The target is Tum1, a probable 3-mercaptopyruvate sulfurtransferase from the fission yeast Schizosaccharomyces pombe.

Target sequence: MFSVGKKISFILPIKGVLQKLKDNAQKTVLLDATWYLPTDTKNGKKEYLESRLPGAQYFDIDEAKDHKNPLPHMLPPADEFASYVGKLGIDRNTNVIIYDRKGFFSSPRVFWTFKVFGHEHVFLFPNAFNAWKTEGLELETGEPRTPKPVVYEGAKLNKDLVASFDDIVKVIESPDAAGVHIVDARAHERFLGNVPESRPGLASGHIPTSINIPFTETTAAGITAPKPEEDLEKVFSSHGLTDKSVPIITSCGSGVTASVLFAALKECGFKDVRVYDESWSGYGKRANEDSSLLATGP

The starting design is an 80-residue minibinder: DKYVRIRISGVDPELLRRFAEYVQRIAERYGVKVEIYVDGDTIEITLRGLSEETAEWLIMELRFLAYELGIKVEVEFRKE

This is the structural model for those sequences.
């Protein structure tokens, strides 16, 4: 048994958040990364403008994207990421603590985005609003604080955290040699191919060889927080994910819930985890035109 | 007569209410008759007067929305 207790968690309880906010040695920025489905009556930016954790800045995943790519939520170019976060007052040495109002839904996508561009001082704060209120702390209302823009230096895409369509094809074409688990965060019925996709032109089913772990299996109280690490390990082991050195690629509909699995796997110490950014939005179109790319059923 | 029955439960009552309101707005858009029954943290919605094509599309949209919202749903399509 080689389990060592030296683990640095990027998922912070409120005490850890408050400690970093009080630390004058290093700047800390809170990010509200709240995002809702387009069909939802709620709007994350509108809610942020009404109230927020004190001093929080809004990170808009629909704005901080590759605007030249028709697929939803694709990673922006590194220089555009740097410009975007620099306008929020974030430089490379800034502690970034990310929350969303659902708790543990869209904030992992933003966490992953920071990790992809090499930002190491990035953390998640699940269940933020309930934790804040339970601690007796007040929200900030009125006009949001205006950050002083800074230069963000050294943003560079880390290929070790992102999977491409070509990476997926290599796994499918040589599954024995690849030794990679593809993990699908979508609802089970979408994985099986039992329901049509909401976007036109997408096949119903999943990537051949992939494993289905709906992201809600990794969360507690709906989607307000991740499960405790011990329970996460049981979830992953029940799906055959026990060797933490085996590469994993997470996928979903458009890259948001695949990042929930990314964060949960990293919390459990999985060493090599990538997100397939295109996810079903890109893959499902190709699979509709080429049956060798499509699997259905269990 | 054909109908779609949707049962949702096990989430925040506010989220259940907003999902039901969204279903009602969709039903009005398609000219579909809707009946909503609320019992505690469970909502049952029955949609009538729709074609099979409209039913299939509507079921697809509602399953996708429920998945994205983290709502557990059971959907049933019947002819009578």

The site on Tum1 is built mostly from loops, with some helical residues. It mixes nonpolar side chains, such as Leu37, Phe105, Phe215 and Ile223, with charged ones, such as Asp40, Lys102, Glu189 and Arg190. All structures here are computer models, and all effects on binding are predicted from them rather than measured.

Each variant is made from, and compared with, the best design so far, called the reference. The first reference is the starting design, which cannot be placed reliably on the target.

## R18K+E53W+M60F

Binder Arg18 lies in helix 1, and Glu53 and Met60 in helix 2, all without dependable contacts. What happens when they become a lysine and two aromatics?

Computed binding stays just as poor. The pose remains uncertain, leaving no contacts to interpret, and the mutations are dropped.

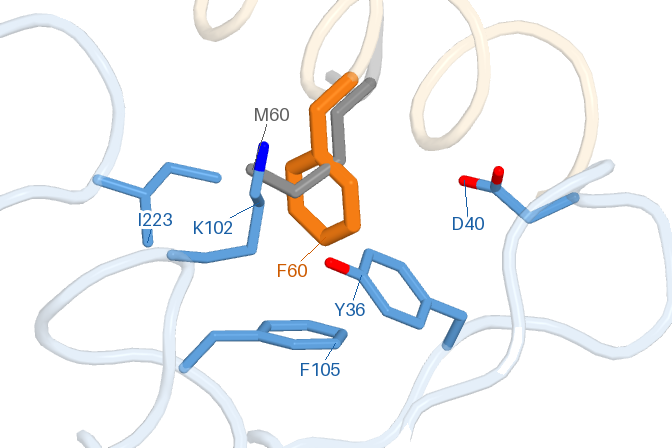
M60F near target Tyr36, Phe105 and Ile223, with the old binder overlaid on the new pose, the old side chain gray, the new one orange and target residues blue. The close-ups each come from a single predicted structure, whose polar contacts are dashed; only those that persist from model to model count as bonds in the text.

## R18K+R29K

Neither of these helix 1 arginines has an established partner. Does exchanging them for lysines, which keep the positive charge, matter?

Predicted binding is no better. The binder still has no settled position, and the starting design remains the reference.

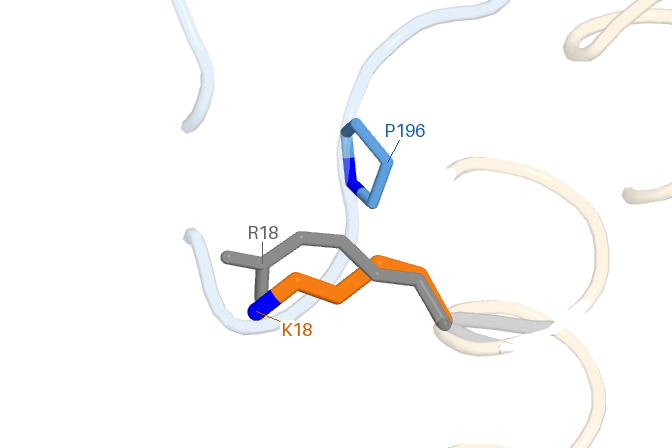
R18K near target Pro196, with the old binder superimposed on the new pose.

## R18K+M60F+V75I

What if the mutations at binder positions 18 and 60 come with a larger side chain at Val75, in strand 4 of the still unplaced binder?

Computed binding goes up sharply, a credible pose appears, and this variant becomes the reference. Phe60 nestles against target Tyr36, Lys102, Phe105 and Ile223. Lys18 only grazes target Glu189, and Ile75 makes no lasting contact.

A ring plausibly suits that largely nonpolar patch, but Phe60 cannot take sole credit, since the first variant also had it. Either Trp53 interfered there or Ile75 helps here, perhaps through the binder's fold.

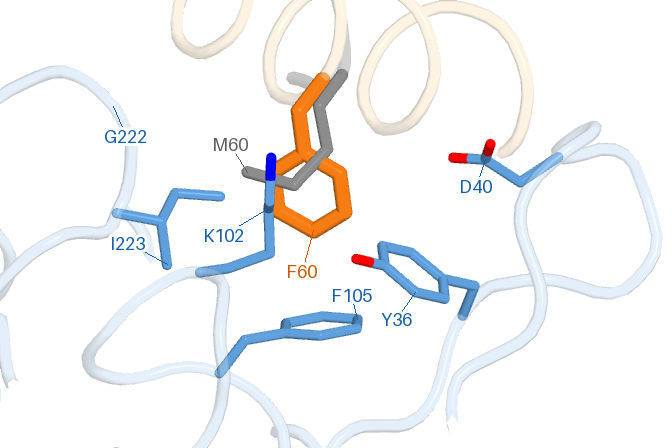
M60F among target Tyr36, Lys102, Phe105 and Ile223, with the old binder overlaid on the new pose.

## E61Y+F64W

In helix 2, Glu61 hydrogen-bonds to the backbone of target Gly222 and touches Ile223, while binder Phe64 meets target Leu37, Phe105, Phe215 and Thr257. Is there room for larger residues at both positions?

The pair is predicted to boost binding and is kept. Tyr61 rests against target Thr216, and Trp64 against target Leu37, Ala187, Phe215 and Thr216. Binder Trp57 and Tyr67 gain contacts with target Ala221 and Pro38, respectively. Broader packing probably outweighs the lost hydrogen bonds from binder Glu61 and Tyr30 to target Gly222.

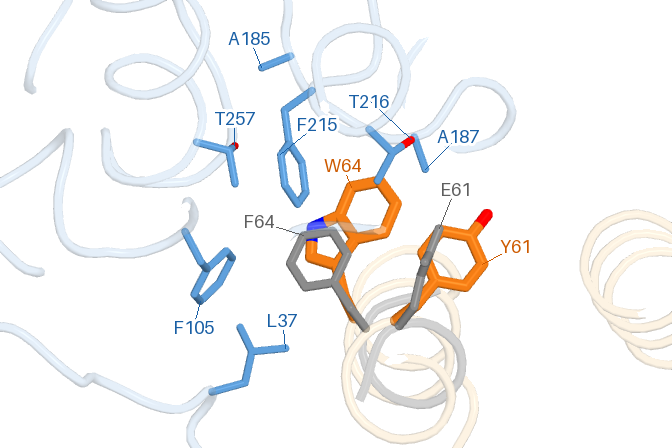
E61Y+F64W with target Leu37, Ala187, Phe215 and Thr216.

## L15M+Q24I

In helix 1, Leu15 leans on target Val195, while Gln24 has no regular partner. How do methionine and isoleucine compare?

Computed binding hardly moves, so the reference stays. Met15 meets the same valine, and Ile24 stays off the target. Changes elsewhere may cancel: target Lys102, for example, gains a salt bridge with binder Glu56 but loses touch with binder Phe60.

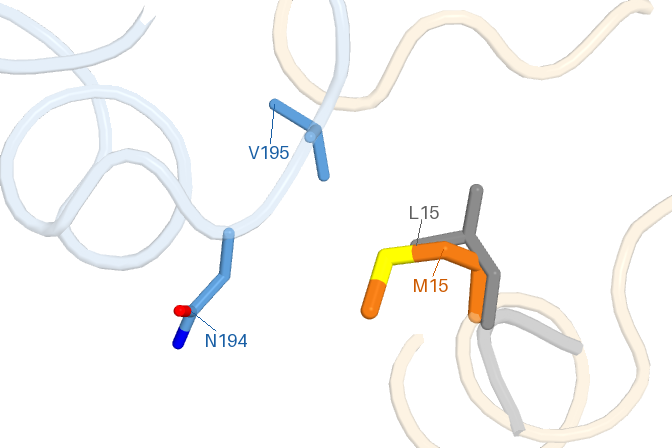
L15M beside target Asn194 and Val195.

## D12N

Asp12 sits in a binder loop without persistent target contact. Does removing its charge make a difference?

Essentially none is predicted, and the mutation is set aside. Asn12 does not engage the target either. Binder Tyr30 regains its bond to target Gly222, and binder Glu53 pairs with target Lys133, without evident benefit.

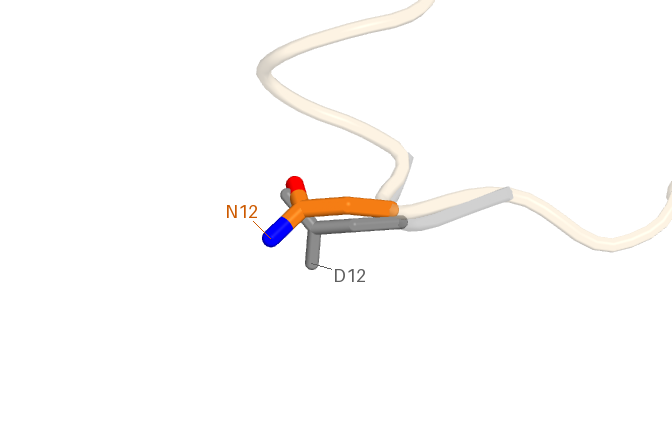
D12N, with no target residue near enough to draw.

## E53Y

Glu53, in helix 2, hydrogen-bonds to target Asn130. What follows from trading its carboxylate for a phenol ring?

Computed binding goes up, and E53Y joins the reference. Tyr53 lies against target Asn127, Asn130 and Thr224, hydrogen-bonding to Asn127 and Thr224. Binder Tyr30 also recovers its bond to target Gly222.

Tyrosine probably suits this polar patch by offering both a packing surface and a hydroxyl. The bulkier tryptophan tried earlier lacks that hydroxyl, though it came in a different background.

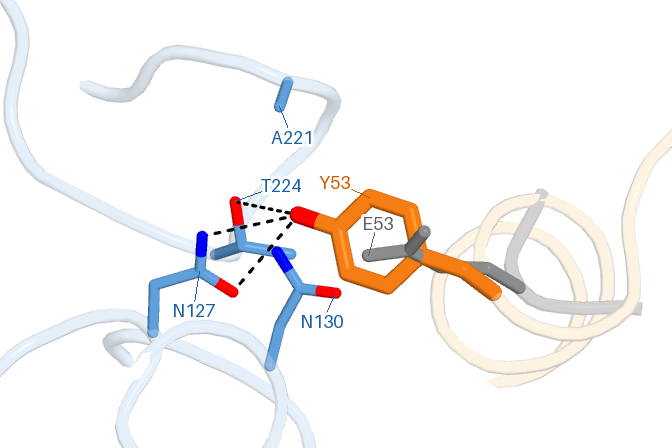
E53Y with target Asn127, Asn130 and Thr224.

## D12N+R29E+V32I

Binder Asp12 and Val32 lie in loops and Arg29 in helix 1, none in steady contact with Tum1. What does changing them together do?

It is predicted to boost binding slightly, and all three are carried forward. The new residues also stay off the target, while binder Tyr30 loses its bond to target Gly222 and binder Tyr53 lets go of target Thr224. The contacts do not explain the gain.

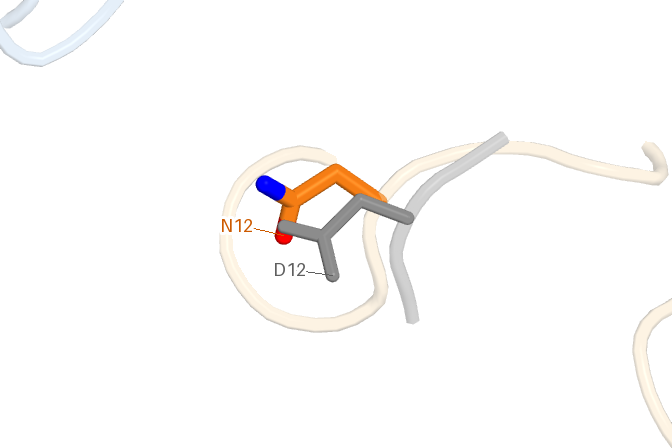
D12N, with no target residue within drawing range.

## G40N+E44T

Neither Gly40, in a binder loop, nor Glu44, in strand 3, holds on to the target. How does the design fare with a less flexible loop residue and a strand-favoring threonine?

Computed binding is about level, and neither is kept. Both positions remain outside the interface, and binder Tyr61 loses a contact with target Gly222 at no apparent cost.

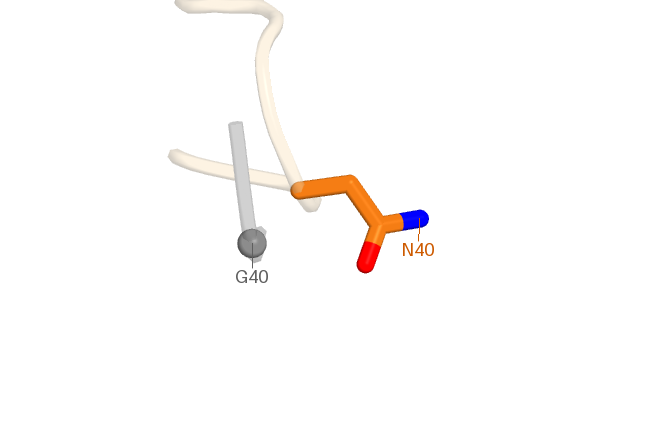
G40N, with no target residue close enough to show.

## D39E+D41G+T46V

Binder Asp39 in strand 2, Asp41 in the next loop and Thr46 in strand 3 also lack stable target partners. Does remodelling this stretch register?

Predicted binding is practically unchanged, so the reference stands. The replacements form no lasting contacts, which is probably why.

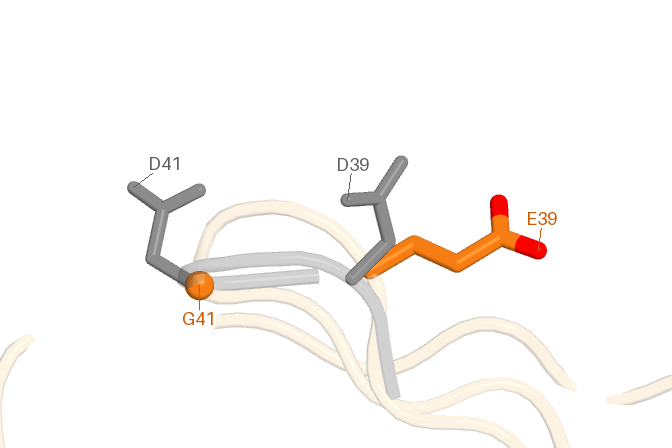
D39E+D41G, with no target residue near enough to appear.

## Y22E+G40N+E44T

Tyr22, in helix 1, touches and hydrogen-bonds to target Glu189. What happens when it becomes an acid, alongside the earlier mutations at the noncontacting binder positions 40 and 44?

Computed binding holds roughly steady, and the variant is not adopted. Glu22 gives up the contact, while binder Tyr30 and Tyr53 regain their bonds to target Gly222 and Thr224. Either Tyr22 contributes little or these gains compensate.

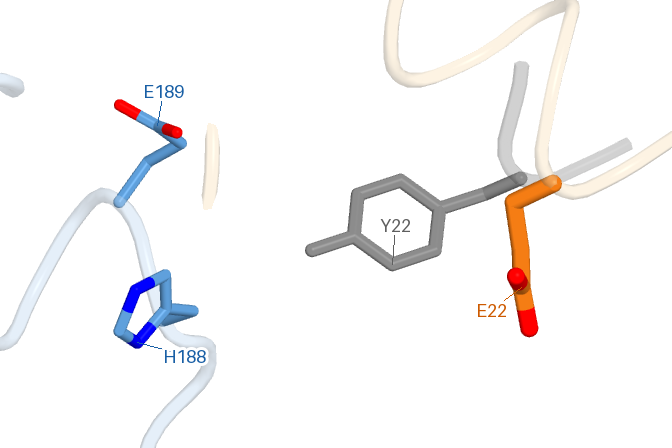
Y22E near target His188 and Glu189.

## R63K+W64Y

In helix 2, Arg63 only brushes target Leu37 and Asp40, whereas Trp64 spreads over target Leu37, Phe105, Ala187, Phe215 and Thr216. How do smaller side chains of similar character perform?

Computed binding goes up a little, making this the reference. Lys63 forms a salt bridge with target Asp40. Tyr64 retains target Leu37, Phe215 and Thr216, and both it and binder Tyr61 now reach target Ile223. Better charge pairing or a snugger fit could be responsible, but the two are not tested separately.

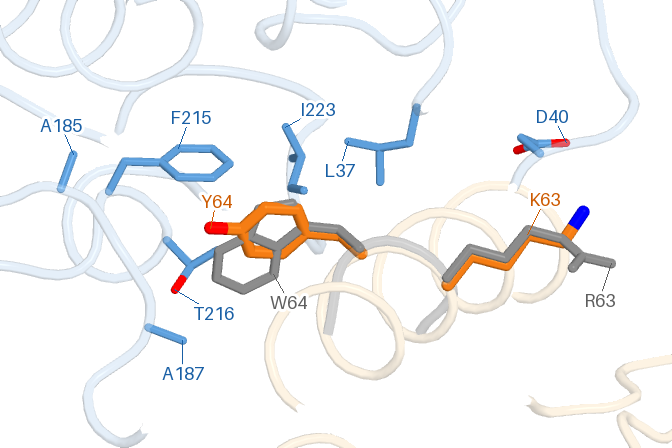
R63K+W64Y with target Leu37, Asp40, Phe215, Thr216 and Ile223.

## E56W+F60Y

Also in helix 2, Glu56 skims target Lys102, and Phe60 sits against target Tyr36, Lys102, Phe105 and Ile223. What comes of adding an indole at one position and a hydroxyl at the other?

The pair is predicted to diminish binding greatly and is discarded. The binder can no longer be placed with confidence. The hydroxyl may be buried without a partner, or the tryptophan may crowd the interface; this variant cannot tell us which.

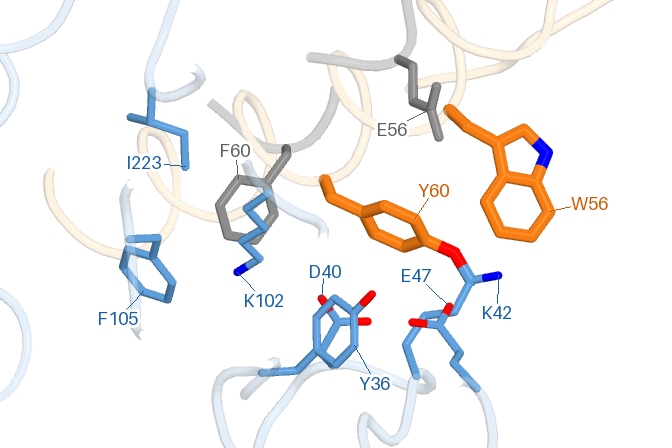
E56W+F60Y with target Tyr36, Lys42, Lys102, Phe105 and Ile223.

## E56H+Y67W

Binder Glu56 lies just within reach of target Lys102, while Tyr67, further along helix 2, rests on target Leu37 and Thr39. How do histidine and tryptophan fare in their places?

Computed binding goes down steeply, and the reference is retained. His56 hydrogen-bonds to target Lys42, and Trp67 keeps only target Leu37. In helix 1, Lys18 gains a salt bridge with target Glu189, but Tyr22 loses that partner and Tyr30 loses its bond to the backbone of target Ala221. Such distant changes suggest that the new rings shift the binder's seating.

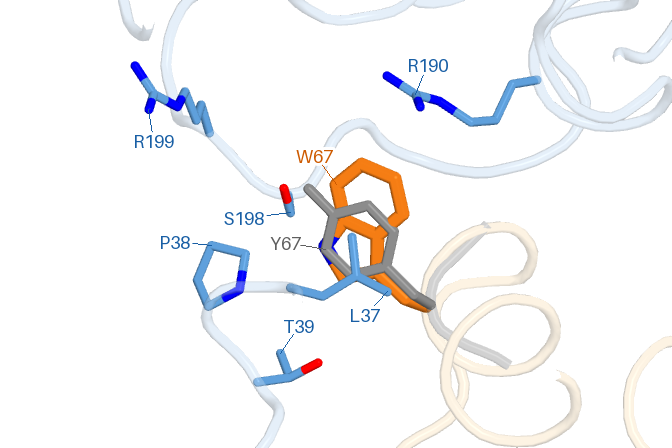
Y67W with target Leu37, Pro38, Thr39 and Arg190.

## What Tum1 wants from a binder

The best design overall is the R63K+W64Y variant, whose computed binding is far above that of the start. In total it carries D12N+R18K+R29E+V32I+E53Y+M60F+E61Y+R63K+F64Y+V75I.

Final sequence: DKYVRIRISGVNPELLRKFAEYVQRIAEEYGIKVEIYVDGDTIEITLRGLSEYTAEWLIFYLKYLAYELGIKVEIEFRKE

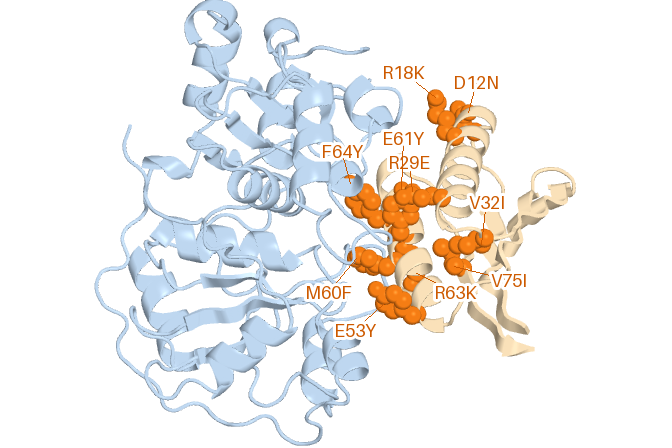
The final complex, with the target pale blue, the binder pale orange and side chains that differ from the start as orange spheres.

The predictions favor an aromatic face on binder helix 2, which carries most of a confidently modelled interface. Phe60 meets the target patch around Tyr36, Phe105 and Ile223. Tyrosines at 61 and 64 together cover target Leu37, Phe215, Thr216 and Ile223, flanked by binder Trp57 and Tyr67. Tyr53, beside target Asn127 and Asn130, is the only gain traced to a single mutation.

Around these rings, the favored design matches charges: binder Lys63 with target Asp40, and the unvaried binder Glu68 with target Arg190. Helix 1 adds contacts through Leu15, Tyr22 and Tyr30, and tolerates the replacements tried at 15 and 22.

The predictions argue against combining a ring at position 56 with either Tyr60 or Trp67, and offer little reason to rework binder residues 39 to 46. They favor rings fitted to each patch over added aromatic bulk alone.